Student: How does a minibinder grip a site made largely of strands, where backbone groups need hydrogen bonds and greasy side chains lie among charged ones? The target is a phage tail protein from Lachnospiraceae, possibly a single domain of it.

Target sequence: MKYTISDVHRKKIAQATHSAGKIATVAQIALGTGGVDGSGNVKTPAGSATKLTAEVIRRAYTASEKVDDACYEYALVLAENECVGSKISEMMLIDSEGDPICFLNFLPKQKDDIKETYRIRNHYS

Starting binder: QELKDPSKLFKYQQQFQLQPGFAEAMREYGKKKGISKKFVKKVLEENVFDVGNPDEYSMEDFLIEFNKQAGKKISKEEAEKDAKEIEEKMKKQ

Predicted starting complex, target first:
């Protein structure tokens, strides 16, 4: 797995901590199939990216959970018939303003005709 | 049986779940240990990504927690042996 915090999100953090402001909340998860290159290697996501390379689904997270004081988990449940046959290899978190938070690229897994859950834990350690 | 402490299991699983051969190795392991197909399926339906975590975990840690969540207990020595077998199978596909 390779991950990058987006440049937009880094700017939002910097501004919020300077001005005692609030940062937009986590709102959506997107999944896609463009996380590997033509040789099958996991790509490093660019911080300047604004979207996934090959998005197949985007929607509000299905569930969230506090893992510890510095970590929340967000989950997207794919139903049995959703994204079937897609070789999922990239993920992105999206804030309540529609801006990217982070991008993840990973080894592809083909979505089967079963329910599958995609969970991201974002540690601030 | 349902997952008792899924957060702890997911902490370990995220490190191994997408390695080639993991799913098949875990199905075979579950058969060997008498762990239900339903429990193994529940674990394999989860895709966990833990970003910003500096900690690294062993396959032994995962197997101890996996067996515990399935209602079993294995020794550290047994987990080390089982981890080597699983890792070897995953290298071969």
């Amino acid at each position: 797995m390779k991950y990058t915090i987006s440049d937009v999100h880094r700017k939002k953090i910097a501004q919020a901590t300077h001005s005692a402001g609030k940062i937009a909340t986590v709102a959506q998860i997107a999944l896609g199939t463009g996380g590997v290159d033509g040789s099958g290697n996991v790509k490093t996501p660019a911080g300047s990216a604004t979207k996934l390379t090959a998005e197949v689904i985007r929607r509000a997270y299905t569930a969230s959970e506090k893992v510890d004081d510095a970590c929340y988990e967000y989950a997207l449940v794919l139903a049995e018939n959703e994204c079937v046959g897609s070789k999922i290899s990239e993920m992105m978190l999206i804030d309540s303003e529609g801006d990217p938070i982070c991008f993840l690229n990973f080894l592809p897994k083909q979505k089967d005709d079963i329910k599958e859950t995609y969970r991201i834990r974002n540690h601030y350690s | 049986q349902e997952l008792k402490d899924p957060s702890k299991l997911f902490k370990y699983q995220q490190q191994f779940q997408l390695q080639p051969g993991f799913a098949e190795a875990m199905r075979e392991y579950g058969k060997k240990k008498g762990i239900s197909k339903k429990f193994v399926k529940k674990v394999l339906e989860e895709n966990v990504f833990d970003v910003g975590n500096p900690d690294e975990y062993s396959m032994e840690d995962f197997l101890i927690e996996f067996n515990k969540q399935a209602g079993k207990k294995i020794s550290k020595e047994e987990a080390e042996k089982d981890a080597k077998e699983i890792e070897e199978k995953m290298k071969k596909q």

Tutor: The structures and outcomes here all come from computation, not from laboratory measurement. In the starting model, binder residues 45 to 51 run alongside target T117 to H123, pairing backbone to backbone. The binder's F49 and V51 meet a hydrophobic patch, while its F10, E46, V48 and D50 lie against target R119 or R121. Each design is compared with the incumbent, the best so far, and is built from it.

Student: What does E45L/E46R do?

Tutor: It is predicted to weaken binding greatly. Binder E45, ending the third helix, bonds to target T117 through its backbone, and E46, beginning the strand, forms a salt bridge with target R119. The variant cannot be placed reliably. Setting arginine against arginine is a plausible cause, though the substitutions are not separated.

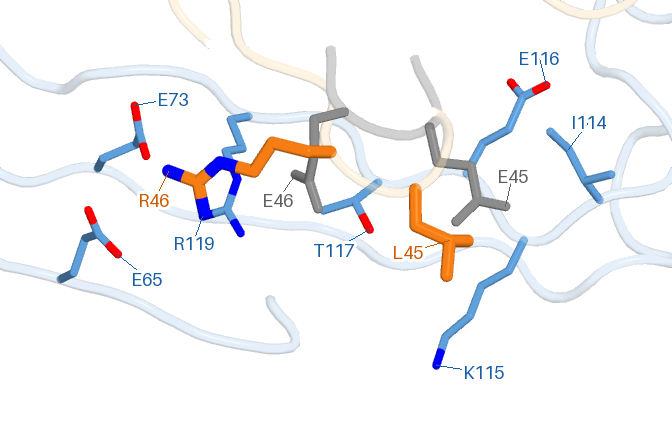
E45L/E46R near target T117 and R119, with old side chains gray, new ones orange and target residues blue. Here and below, any dashes link polar atoms that lie close in one sampled model; only those that persist from model to model count as bonds in the text.

Student: And E45D alone?

Tutor: That is predicted to be neutral, so the starting design remains the incumbent. Aspartate keeps the charge and the backbone bond to target T117, suggesting that glutamate's extra length matters little. Elsewhere, binder F10 gains contact with target E73 and R121, while binder S7 loses a hydrogen bond to R121.

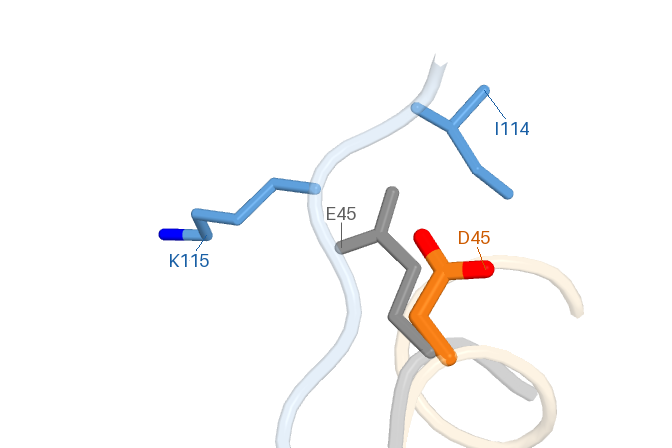
E45D beside target I114 and K115.

Student: How does F49E fare, in the middle of the strand?

Tutor: It comes out far behind in the prediction. Phenylalanine nestles among target M1, M91, L104, F106 and Y118, and with glutamate no dependable complex emerges. Presumably a carboxylate gives up water here and receives little in return.

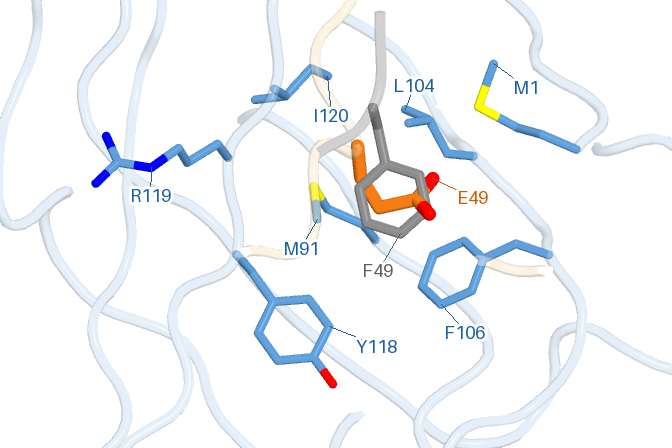
F49E laid onto the earlier design's pose, near target M91, L104 and F106.

Student: What about E45F?

Tutor: It is expected to hurt. The backbone bond to target T117 survives and the ring adds contact with target I114, so the contacts do not explain the setback. Touching more of the target need not improve a design.

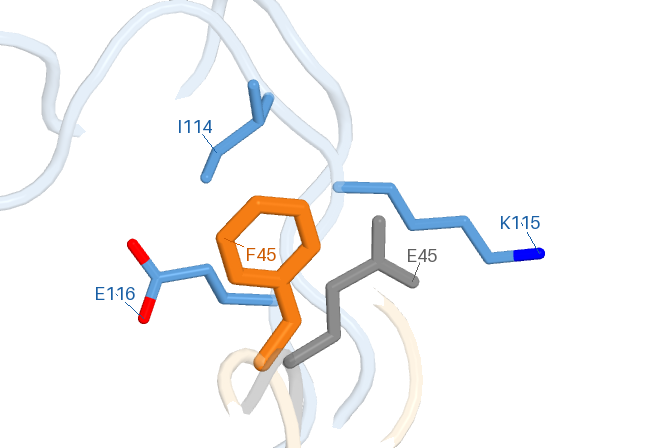
E45F with target I114, K115 and E116.

Student: What happens with N47I, on the strand?

Tutor: This substitution is predicted to strengthen binding, and it enters the incumbent. Asparagine's side chain hydrogen-bonds to target K109 and the T117 backbone. Isoleucine gives those up, but keeps the strand pairing, still leans on target Y118 and adds E116. Binder L18 also reaches target L107, although binder F49 loses Y118. Isoleucine's branched, nonpolar side chain favors strands and may suit the neighboring aromatic ring.

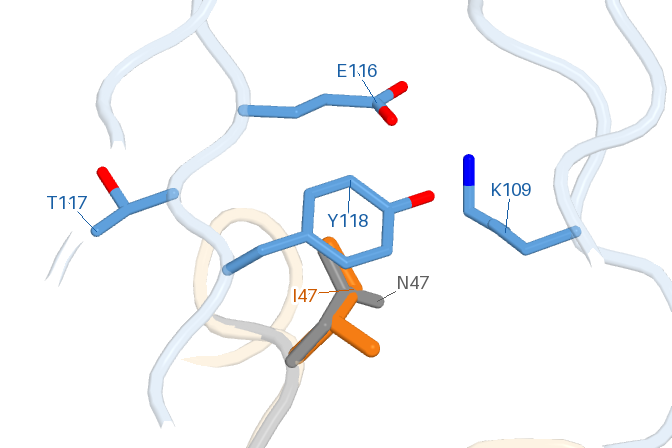
N47I among target K109, E116 and Y118.

Student: With I47 in place, what does L18M do?

Tutor: It comes out behind in the prediction. From a binder loop, leucine touches target F106, L107 and K109, whereas methionine misses L107. The more flexible chain may fit this surface less snugly, even though binder I47 picks up K109.

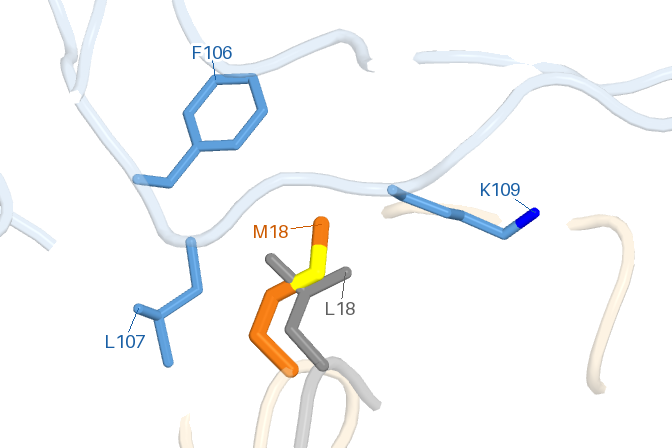
L18M near target F106, L107 and K109.

Student: How about V48D/F49E?

Tutor: The pair is predicted to be strongly deleterious. In the incumbent, V48 rests against target R119 and F49 covers the hydrophobic patch; the variant has no trustworthy placement. F49E alone already does badly, so this says little about aspartate at 48.

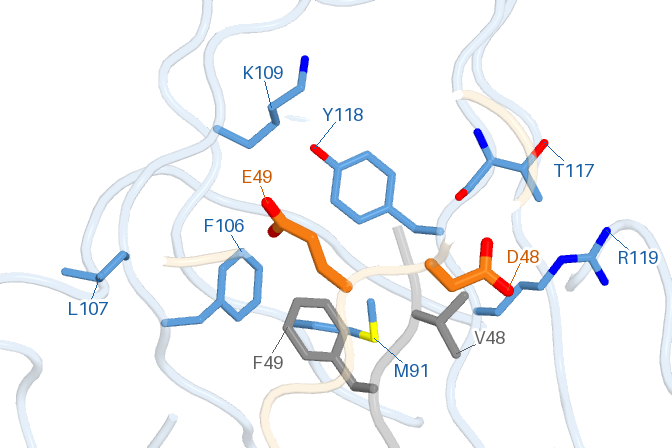
V48D/F49E laid onto the earlier design's pose, near target F106, Y118 and R119.

Student: And F10N/F49Y?

Tutor: Binding is predicted to weaken sharply. F10, on the binder's first helix, lies against target E73, R119 and R121, and F49 against nonpolar side chains. The new arrangement is uncertain. Asparagine may cover too little, tyrosine's hydroxyl may be awkward to bury, or both.

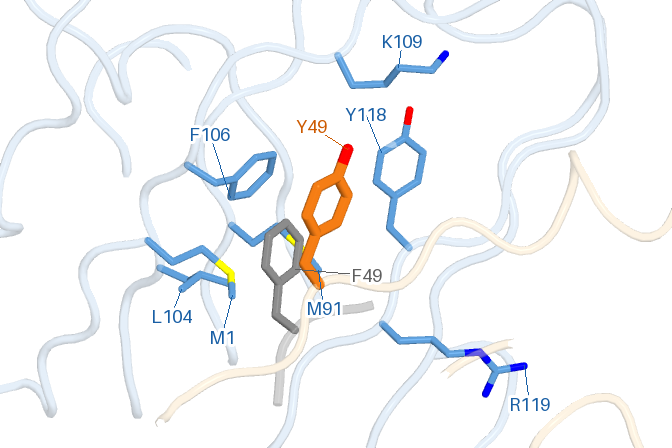
F49Y near target M91, L104 and F106.

Student: What does reversing a charge with D50K do?

Tutor: It is expected to hurt badly. The strand's aspartate contacts target R121 and hydrogen-bonds to target H123, while lysine leaves the binding geometry unresolved. A positive charge beside that arginine, along with loss of the hydrogen-bond acceptor, is a likely reason.

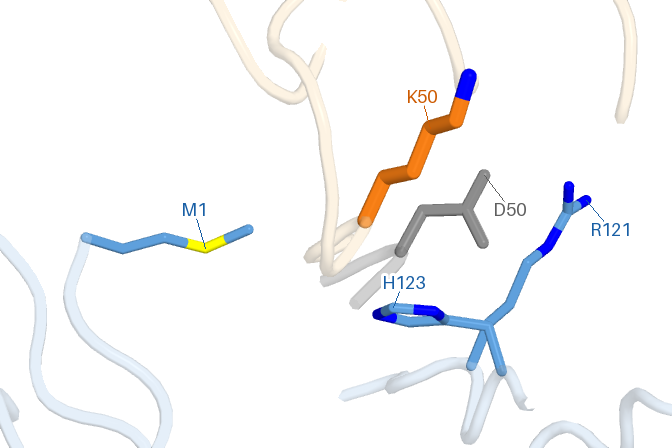
D50K beside target R121 and H123.

Student: Where does L18F/I47M land?

Tutor: Behind the incumbent in the prediction. Binder F18 keeps target F106 and L107 but loses K109, while binder M47 trades target E116 for K109 and retains Y118 and the backbone pairing. Binder E46 and F49 even gain contacts, so there is no clear explanation, and neither substitution can be singled out.

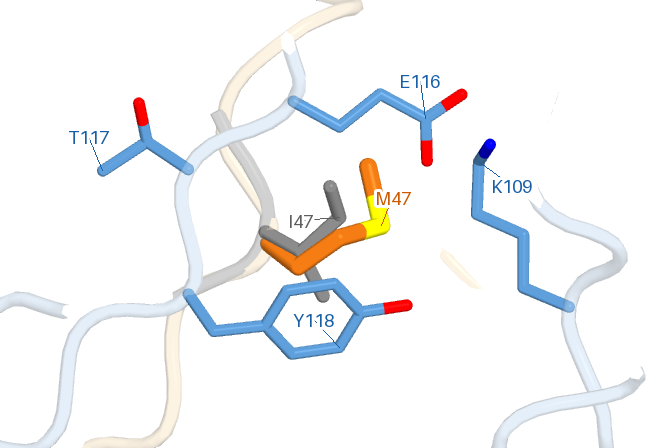
I47M among target K109, E116 and Y118.

Student: What is the outcome for F10E/V51Y?

Tutor: It is predicted to be highly deleterious. Binder V51, at the strand's end, tucks against target M1, Y3, L104 and I120, and its backbone pairs with R121 and H123. No convincing complex is found for the variant. Tyrosine may be too large for that space, but the ring at binder position 10 disappears too.

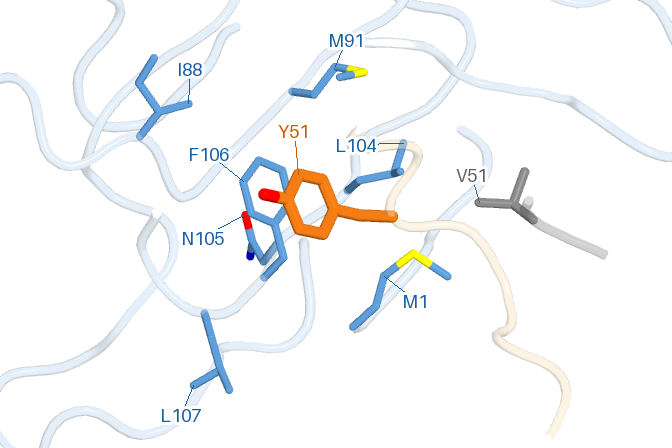
V51Y laid onto the earlier design's pose, near target M1, M91 and L104.

Student: And V48E/N53L?

Tutor: This design falls far behind in the prediction. Binder V48 contacts target R119, and N53, in the loop after the strand, contacts target H123. Their replacements cannot be located with confidence, so the cause stays open. Putting an acid near an arginine evidently guarantees nothing.

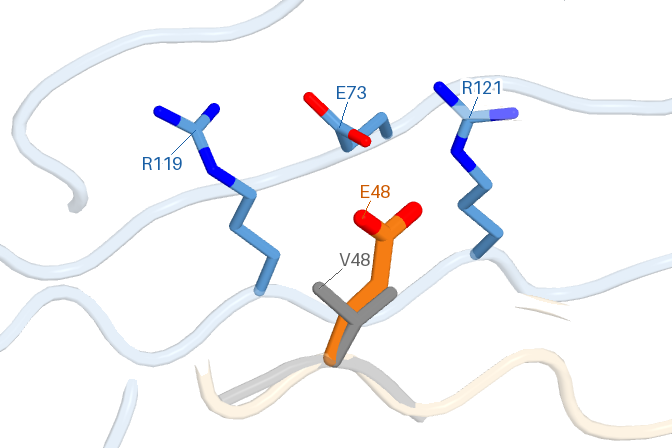
V48E near target E73, R119 and R121.

Student: What about F10R/I47E?

Tutor: It is predicted to weaken binding. Where phenylalanine offers only packing, binder R10 forms salt bridges with target E65 and E73, but sits close to R119 and R121. Likewise, binder E47 bridges to target K109 but lies near E116, which isoleucine touches without any charge. On such a mixed surface, repulsion and the cost of shedding water may outweigh the attraction.

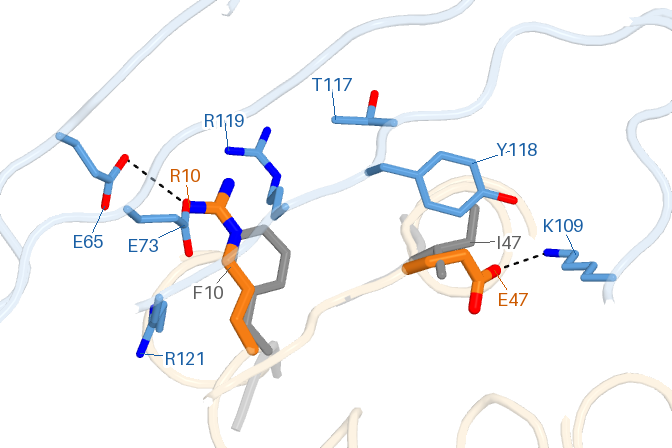
F10R/I47E with target E65, E73, K109, R119 and R121.

Student: How does I47V/F49V do?

Tutor: It is expected to hurt a great deal. Both valines keep their backbone bonds, and V47 exchanges target E116 for K109. V49, however, reaches only target M1 and L104, losing M91 and F106, and binder L18, V48 and V51 shed contacts too. Strand pairing seems unable to make up for thinner packing.

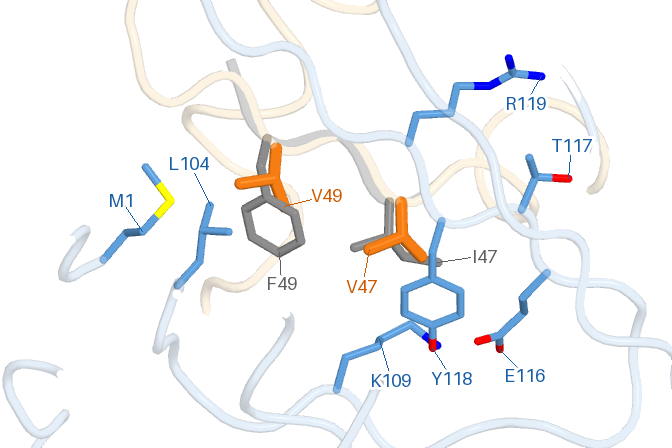
I47V/F49V near target M1, L104, K109 and Y118.

Student: And F10L by itself?

Tutor: The substitution is predicted to be deleterious. Phenylalanine spreads over target E73, R119 and R121, whereas leucine only grazes the arginines. Hydrophobicity alone appears insufficient, perhaps because a broad, flat ring lies better against arginine side chains.

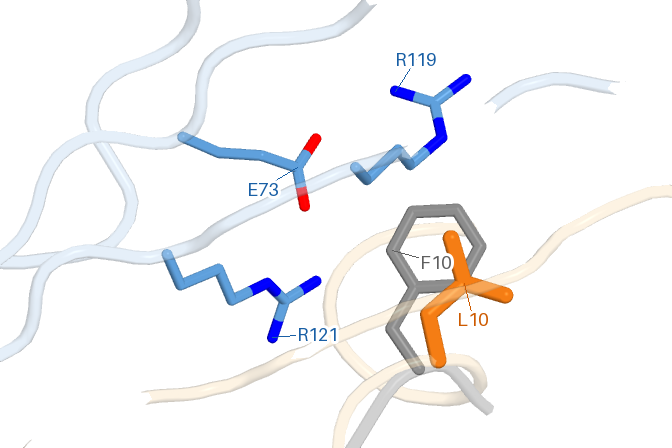
F10L beside target E73, R119 and R121.

Student: What comes of L18H/E45I?

Tutor: It comes out ahead in the prediction and becomes the incumbent, with I47 retained. Binder H18 merely brushes target L107, giving up leucine's packing, while binder P20 now rests on L107. Binder I45 keeps the backbone bond to target T117 and adds contact with E116, as binder I47 shifts from E116 to K109. Replacing an acid near target E116 may help, but E45F also removes that charge and fares worse, so shape or the histidine would have to contribute.

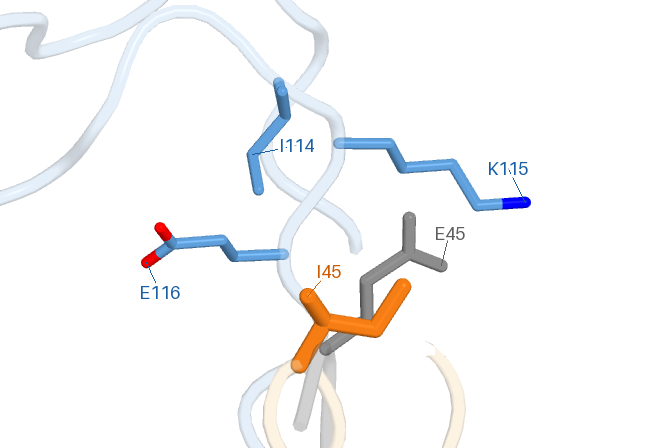
E45I with target I114, K115 and E116.

Student: From there, what does I45V/I47F do?

Tutor: It is predicted to weaken binding substantially. Both positions keep their contacts, with V45 adding target I114 and F47 adding target E116. Farther away, binder P20, N53 and P54 lose target L107, H123 and S125, respectively. The bulkier ring might shift how the binder sits, although valine's share is unknown.

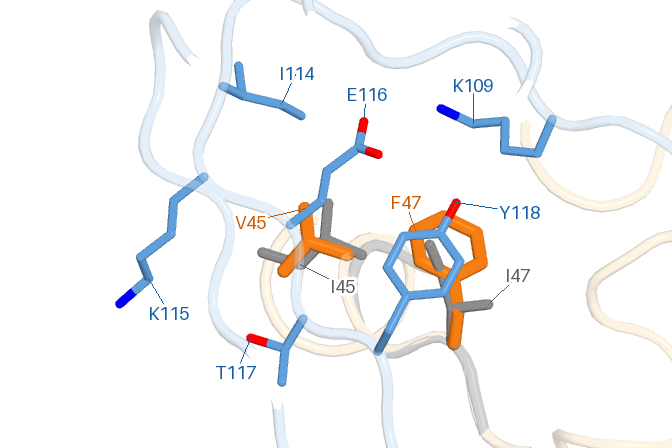
I45V/I47F among target K109, I114, E116 and Y118.

Student: And F49L/D50S?

Tutor: That design trails far behind in the prediction, with no reliable bound arrangement. It removes both the ring that spans the target's hydrophobic patch and the acid beside target R121 and H123. Other substitutions at each position suggest that either loss could matter.

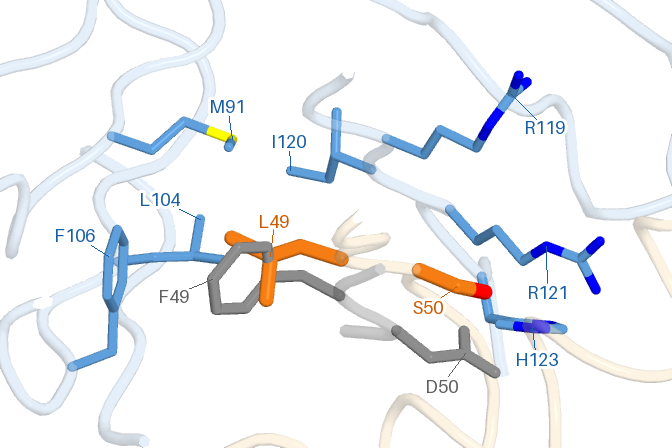
F49L/D50S laid onto the earlier design's pose, near target L104, F106, R121 and H123.

Student: Which design is best overall?

Tutor: The one carrying L18H/E45I/N47I, which has a confidently modelled interface and is predicted to bind better than the start.

Its sequence: QELKDPSKLFKYQQQFQHQPGFAEAMREYGKKKGISKKFVKKVLIEIVFDVGNPDEYSMEDFLIEFNKQAGKKISKEEAEKDAKEIEEKMKKQ

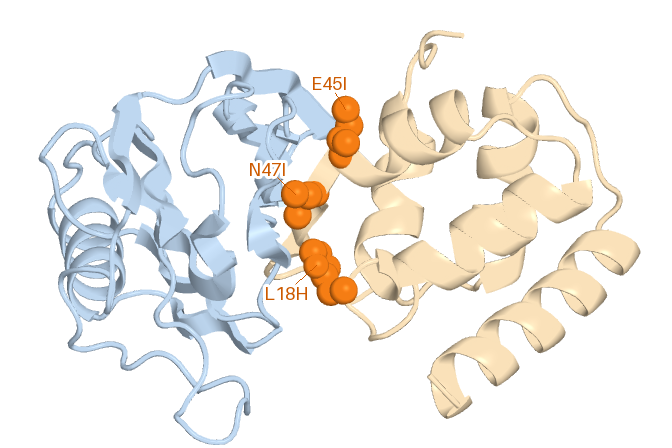
The final complex, with the target pale blue, the binder pale orange and side chains that differ from the start as orange spheres.

Student: So what does this target want from a binder?

Tutor: The predictions favor a strand paired with target T117 to H123. Binder position 49 does best with phenylalanine, covering target M1, M91, L104, F106 and Y118, with compact V51 packed nearby. Position 50 favors aspartate over lysine beside target R121 and H123, and position 10 favors phenylalanine over leucine against target R119. Isoleucine is preferred at 47, next to target Y118, while isoleucine at 45 and histidine at 18 are supported only as a pair. Keeping binder E46, V48, V51 and N53 looks prudent, though each is changed only alongside another substitution.

The predictions disfavor charge or a smaller side chain at 49, positive charges facing the target's arginines, and phenylalanine at 45 or, less certainly, 47. Before counting on a new contact or salt bridge, check the neighboring charges and what the rest of the interface loses.